# Reshaping a minibinder for a viral dUTP diphosphatase

The starting design was an 82-residue helical binder set against a dUTP diphosphatase from a viral metagenome. All structures and binding effects described here are computed predictions, not experimental findings.

Target sequence: MYTLQLLLTNDKLSTYYMVNSAERGNDNAGYDLYVPDDVEFAPGEKKLVSMQVKAVMHNGKEDVHYWMLPRSSISKTGLMLCNSVGVIDRTYRGELMAYLWNTKDVAVTVKKGDRLVQIVAPDMGHISRVEFVGSFNSTGRGEGGFGSSGR

Starting binder: GAKKELRKLAERAKKALKKLEKSGGDEEKILENLEEIGSALYQSLKIIQKYGYKEKGEREKAEEEFKEGAKVLKELLKEALQ

Modelled complex:
Amino acid sequence: MYTLQLLLTNDKLSTYYMVNSAERGNDNAGYDLYVPDDVEFAPGEKKLVSMQVKAVMHNGKEDVHYWMLPRSSISKTGLMLCNSVGVIDRTYRGELMAYLWNTKDVAVTVKKGDRLVQIVAPDMGHISRVEFVGSFNSTGRGEGGFGSSGR
Amino acid sequence: GAKKELRKLAERAKKALKKLEKSGGDEEKILENLEEIGSALYQSLKIIQKYGYKEKGEREKAEEEFKEGAKVLKELLKEALQ
Repeated sequence: MYTLQLLLTNDKLSTYYMVNSAERGNDNAGYDLYVPDDVEFAPGEKKLVSMQVKAVMHNGKEDVHYWMLPRSSISKTGLMLCNSVGVIDRTYRGELMAYLWNTKDVAVTVKKGDRLVQIVAPDMGHISRVEFVGSFNSTGRGEGGFGSSGR
Repeated sequence: GAKKELRKLAERAKKALKKLEKSGGDEEKILENLEEIGSALYQSLKIIQKYGYKEKGEREKAEEEFKEGAKVLKELLKEALQ
């Protein structure tokens, strides 16, 4: 039983997340994230794209590490995550970043509102509550972002 | 307090909905009003989730009203993105 706390750093994404809140049931393991702006990838290009959202997952006892994983639909775009899967440390308080690679020899555009990645609990357990917050508690890891933990 | 803010946000959403219904086929105007509705719902949900309800059924009623608004927003967004 996981609670996912979300902080939207771009208020204009609220429309997509509010629609998701109305429909979300317990049939899926992941919580989808929405691409905040149109992004074009040149052939072979790699871009670090902010999802413009911050997240903390809690298991009822403590904050826990979690995953940011591709959705199955990403395969149709020709994009891949450079790091394959994202491990998000429980103390991370920065924006969730997708490091995306255009594997095609033509340009690929993703559109605002597209869903390419999802948040998944450590054991794929149900995220039973999603809360929208204005702030989190401080941690020792800060908002360092991608690769902040080193190895 | 929280109830006063929720009423202000509900009025903001209703106003945007009326503008949306009068937008005709103007896609930019439609999207602008959808974003306003979404923002109002988002801010409302943050208050609903944080507010220390004391009376039985108060939280559930607020959550139900939120869900109805979000359902309407879903249908409008679905049409706008076609």

The binder's second and third helices lay across a helical stretch of the target. On the second, L41, Y42 and L45 gathered around target M18, with Y42 and L45 also reaching F132. Binder Q49 hydrogen-bonded to the target backbone at V130 and F132. On the third helix, L73, K74 and L77 covered target T15, Y16, V19 and E23.

Each round changed the best binder so far, called the parent sequence.

## Round 1

K to E at position 71, L to F at 73 and L to V at 77 brought no predicted change in binding from the parent sequence.

The larger binder F73 kept target T15 and V19 and added M18, while V77 traded T15 and Y16 for V19. Position 71 only grazed target A22 either way. Binder E63 gained a salt bridge to target R129 as binder K74 lost its own to E23, so gains and losses may have cancelled. The parent sequence stayed.

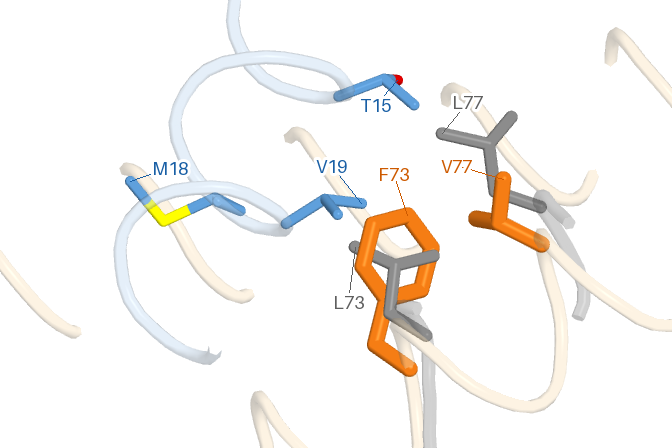
L to F at 73 and L to V at 77 near target T15, M18 and V19, with old side chains gray, new ones orange and target residues blue. These views use one predicted model apiece and draw its polar contacts as dashes; the discussion ignores those that don't recur across predictions.

## Round 2

The variant with E to F at position 35 and L to I at both 77 and 81 was predicted to bind less strongly, and was dropped.

It could not be placed reliably on the target. Binder E35 had rested against target K12 and formed a salt bridge with K112, which an uncharged ring cannot do. Branched isoleucine might also have fitted target T15 and Y16 less well than L77 had.

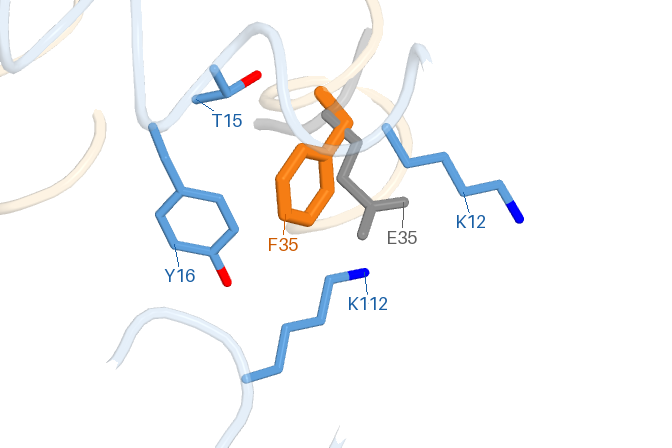
E to F at 35, with target K12, T15, Y16 and K112.

## Round 3

With L to I at position 34, E to Q at 35 and G to N at 38, the binder ranked below the parent sequence in predicted binding.

No dependable pose emerged. Binder L34 and G38 had made backbone hydrogen bonds with target T15 and S14, an approach so close that asparagine may not have fitted at 38. Q35 also lacked the charge to pair with target K112. The replacements were discarded.

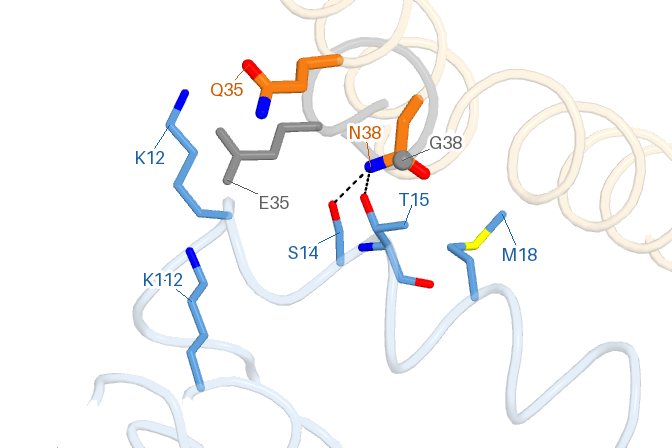
G to N at 38 and E to Q at 35, with target K12, S14, T15, M18 and K112.

## Round 4

E to K at position 21, Q to L at 43 and Q to L at 49 gave weaker modelled binding than the parent sequence, which was retained.

The variant's placement was uncertain. Of these positions, only 49 had touched the target steadily. Leucine cannot reproduce glutamine's side-chain hydrogen bonds to the backbone of target V130 and F132, a plausible source of the loss.

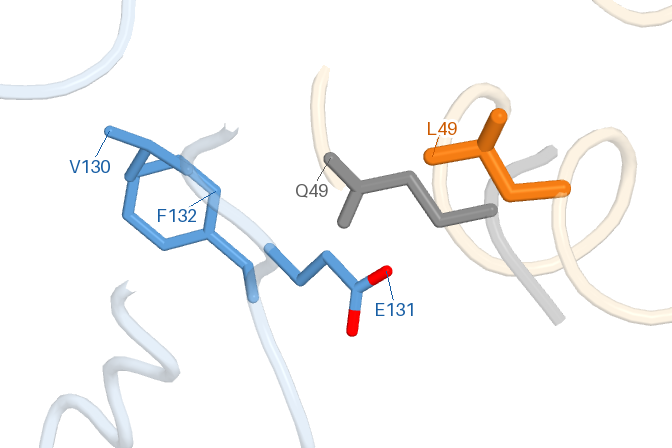
Q to L at 49, overlaid on the earlier pose beside target V130, E131 and F132.

## Round 5

G to N at position 38, Q to N at 49 and K to N at 67 were predicted to reduce binding, and were not kept.

Again no trustworthy pose was found. Asparagine preserved the amide at 49, but being shorter might not have reached the target strand. N38 may once more have crowded target S14, whereas binder K67 had merely brushed target A22.

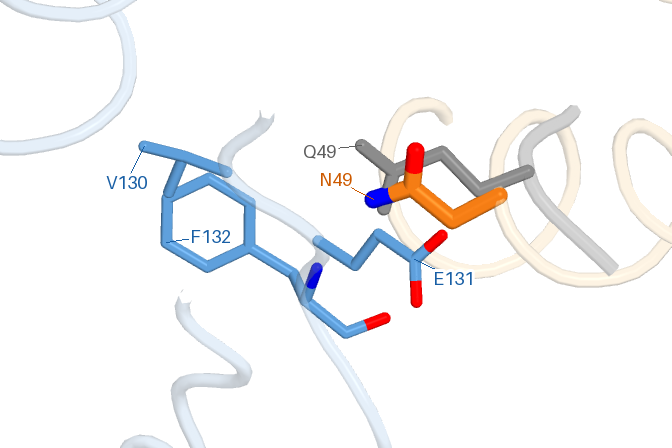
Q to N at 49, overlaid on the earlier pose beside target V130, E131 and F132.

## Round 6

K to Y at position 67, K to M at 71 and L to Y at 77 greatly strengthened the predicted interaction.

Both lysines had only skimmed target A22. Now binder Y67 lay against target M18, S21, A22 and F132, and M71 against V19 and E23. Binder Y77 kept target T15 but lost Y16, while binder S39 and Q43 gained hydrogen bonds to target D11. Covering a largely nonpolar patch probably helped, though no single replacement could be credited. This became the parent sequence.

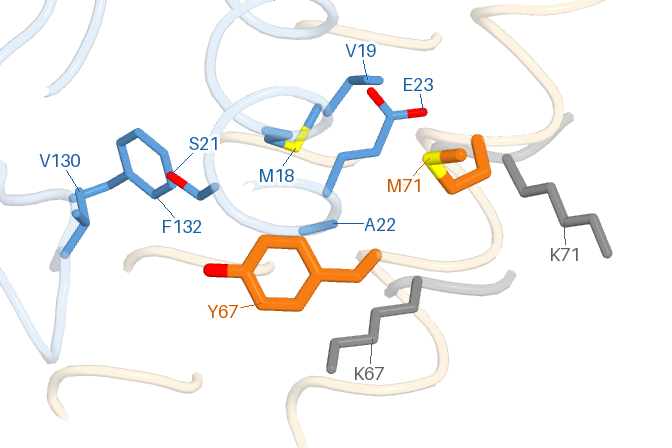
K to Y at 67 and K to M at 71, with target M18, V19, S21, A22, E23, V130 and F132.

## Round 7

Q to K at position 49, E to F at 60 and M to K at 71 produced a large predicted regression.

Binder K49 still hydrogen-bonded to the target F132 backbone. However, F60 gave up a salt bridge to target R129, and K71 lost methionine's packing on V19 and E23. The binder shifted, drawing its Y42 and L45 off target M18. These combined losses may explain the drop, and the parent sequence stood.

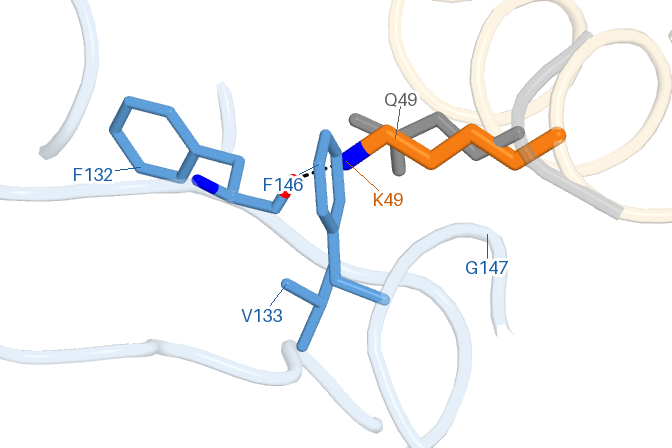
Q to K at 49, with target F132, V133, F146 and G147.

## Round 8

The variant with K to F at position 14, Y to K at 67 and Y to L at 77 was expected to bind far less strongly, and was set aside.

Binder position 14 stayed clear of the target. K67 held none of tyrosine's contacts, L77 only grazed the target helix, and the hydrogen bonds to target D11 from binder S39 and Q43 disappeared. Retaining M71 was not enough, and a charged lysine may have been ill suited to the patch around target M18 and F132.

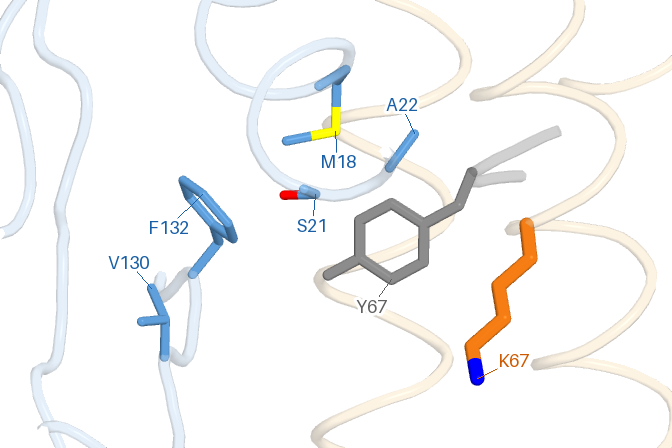
Y to K at 67, with target M18, S21, A22, V130 and F132.

## Round 9

With Y to L at position 42, I to E at 48 and E to N at 60, the binder ranked far below the parent sequence in predicted binding, and was dropped.

It had no credible pose. Binder Y42 had hydrogen-bonded to the target L8 backbone and contacted L8, D11, S14, M18 and F132. Leucine lacks both the broad ring and the hydroxyl, making it a likely contributor. N60 also removed the charge that had paired with target R129, while I48 had made no steady target contact.

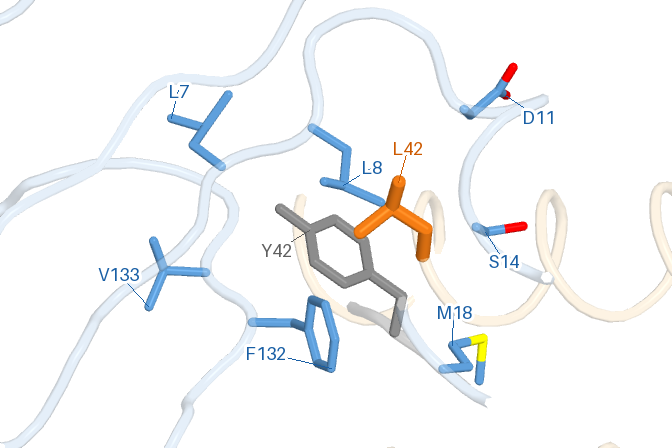
Y to L at 42, with target L7, L8, D11, S14, M18, F132 and V133.

## Round 10

Q to E at position 49, E to L at 68 and L to K at 81 gave weaker computed binding than the parent sequence, which remained in place.

Positions 68 and 81 had no lasting target contact before or after. Binder E49 left the target F132 backbone for hydrogen bonds with G134 and S138, and the binder moved, its Y42 and L45 losing target M18. Glutamate cannot donate a hydrogen bond as glutamine does, which may have prompted the move.

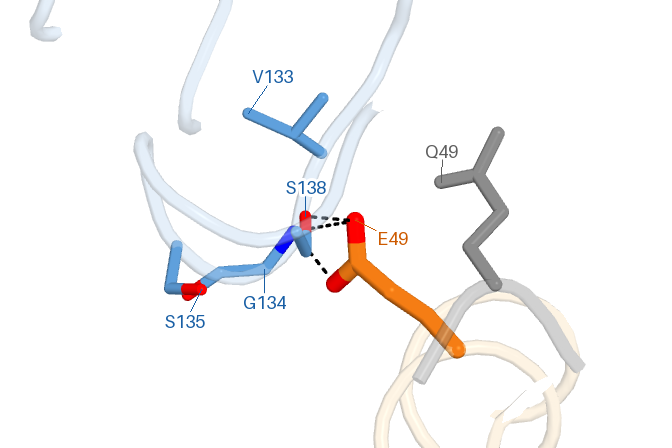
Q to E at 49, with target V133, G134, S135 and S138.

## Round 11

S to A at position 39, E to V at 63 and K to Y at 74 were predicted to enhance binding, and all were carried forward.

Binder Y74 spread across target V19, A22 and E23, where lysine had touched V19 and paired with E23. A39 still rested on target D11 without serine's hydrogen bond, and V63 exchanged a salt bridge to target R129 for a glancing contact with G144. The pose shifted: binder E35 hydrogen-bonded to target Y16, and binder Y42 left S14 and M18. Broader packing may have outweighed the lost contacts.

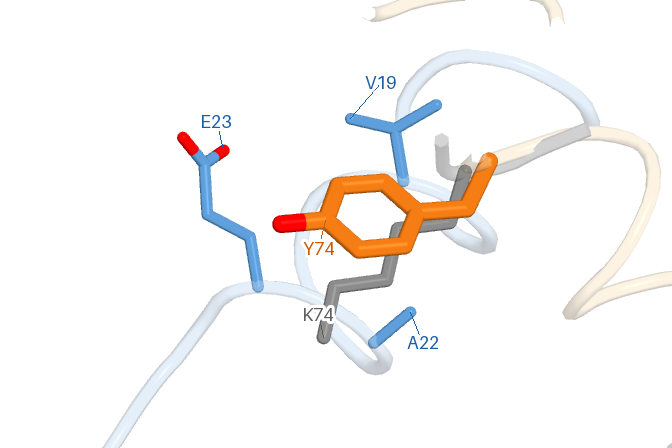
K to Y at 74, with target V19, A22 and E23.

## Round 12

L to Y at position 41, Y to A at 42 and Y to F at 77 greatly weakened the predicted interaction, and were rejected.

The complex could not be modelled with confidence. Binder Y42 had packed against target L8, F132 and V133 and hydrogen-bonded to the backbone of L8 and V133, a role alanine cannot fill. Y41 might also have crowded target M18. F77 kept a ring at the position facing target V19.

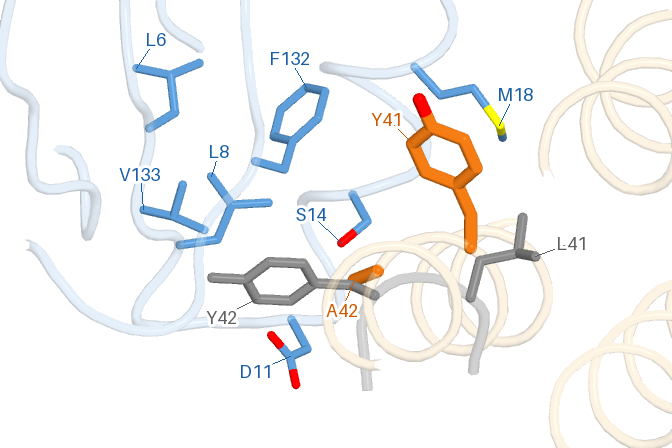
Y to A at 42 and L to Y at 41, with target L6, L8, D11, S14, M18, F132 and V133.

## Round 13

K to E at position 14, Q to A at 43 and A to Q at 70 led to a predicted regression, leaving the parent sequence unchanged.

Binder position 14 again made no steady contact, and A43 lost glutamine's hydrogen bond to target D11. Binder Q70 gained one to the target M18 backbone but lost F146, while binder Y67 came away from target F132 and F146. The longer side chain at 70 may have disturbed its neighbour.

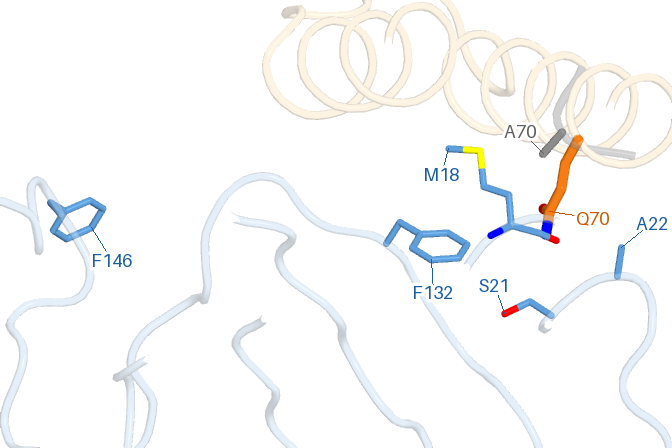
A to Q at 70, with target M18, S21, A22, F132 and F146.

## Round 14

The variant with E to K at position 27, Y to K at 67 and Y to L at 74 was expected to bind much less strongly, and was not kept.

Binder position 27 remained off the interface. K67 lost tyrosine's hold on target F132 and the G144 to F146 loop, and L74 kept target V19 and E23 but not A22. Lysine at 67 again seemed a poor fit, though the smaller residue at 74 could have contributed.

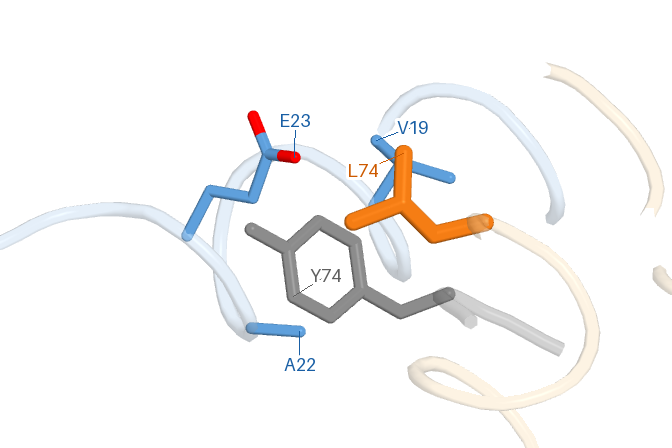
Y to L at 74, with target V19, A22 and E23.

## Round 15

With Y to L at position 42, E to G at 60 and M to F at 71, the binder ranked far below the parent sequence in predicted binding, and was discarded.

No reliable pose remained, as with each earlier replacement of binder Y42. G60 removed a like charge near target E143, but glycine tends to destabilize helices. Rigid F71 may also have fitted target A22 and F146 less well than flexible methionine.

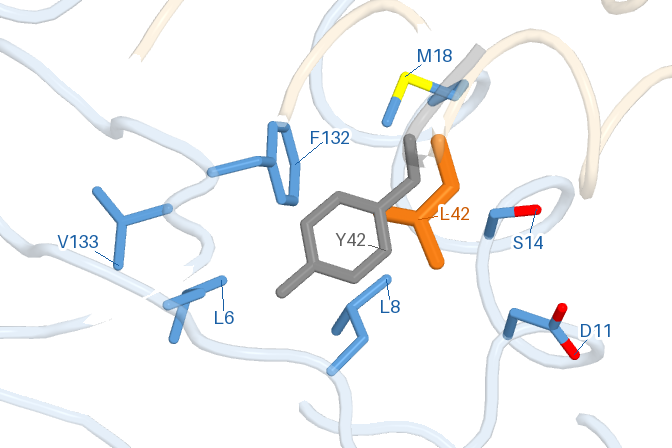
Y to L at 42, with target L6, L8, D11, S14, M18, F132 and V133.

## Round 16

L to M at position 31, Y to N at 67 and A to Y at 80 left computed binding about level with the parent sequence, which was kept.

Binder N67 lost all steady target contact, and Y80 made none. M31 packed against target T15 and Y16, where leucine had only brushed Y16, and binder Q82 gained a hydrogen bond to target E23. These gains may have compensated, or neutral asparagine may be better tolerated than lysine. The contacts did not settle which.

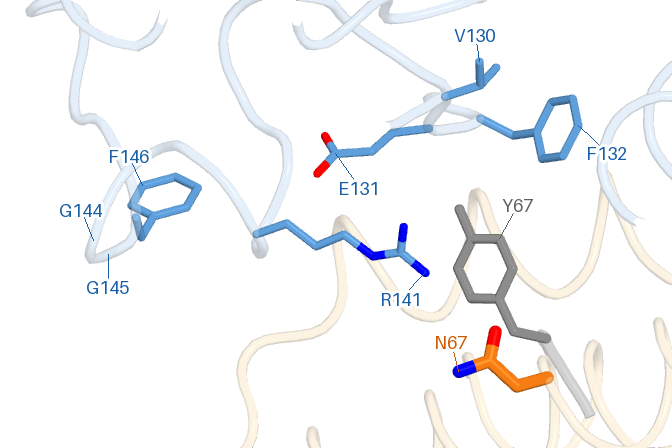
Y to N at 67, with target V130, E131, F132, R141, G144, G145 and F146.

## The final design

The best binder came from round 11 and carried A39, V63, Y67, M71, Y74 and Y77. It was predicted to bind far better than the starting design, with a confidently modelled interface.

Final binder: GAKKELRKLAERAKKALKKLEKSGGDEEKILENLEEIGAALYQSLKIIQKYGYKEKGEREKAVEEFYEGAMVLYELYKEALQ

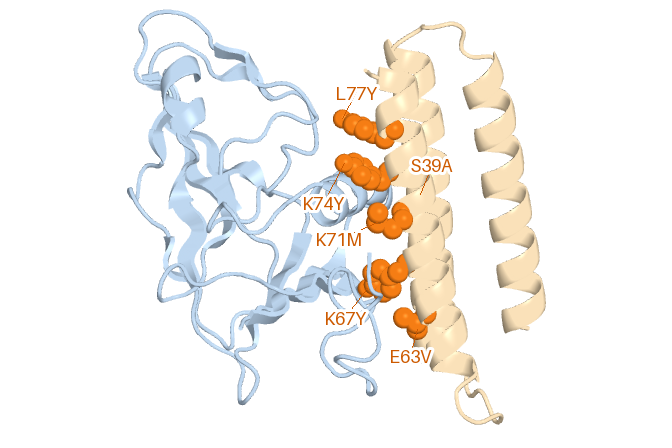
The whole final complex, with the target pale blue, the binder pale orange and side chains that differ from the start as orange spheres.

## What this target wants

Because replacements came in groups, these predicted preferences remain inferences. On the binder's second helix, the predictions favored tyrosine at 42, whose ring and hydroxyl suited target L8, F132 and V133, flanked by leucines at 41 and 45 against M18 and F132. They also favored glutamine at 49 for the target strand's backbone, glutamine at 43 for D11, glutamate at 35 for Y16 and K112, and glycine at 38 for a close approach.

On the third helix, they favored large, uncharged side chains over the target surface from V19 to E23 and around F146: tyrosine at 67, 74 and 77 and methionine at 71, with a small alanine at 70. The ring at 67 was dispensable in one combination, and the salt bridges to target R129 and E23 were not essential.

The predictions argued against shrinking binder Y42, replacing Q49, putting asparagine at 38, or returning lysine to 67 or 71.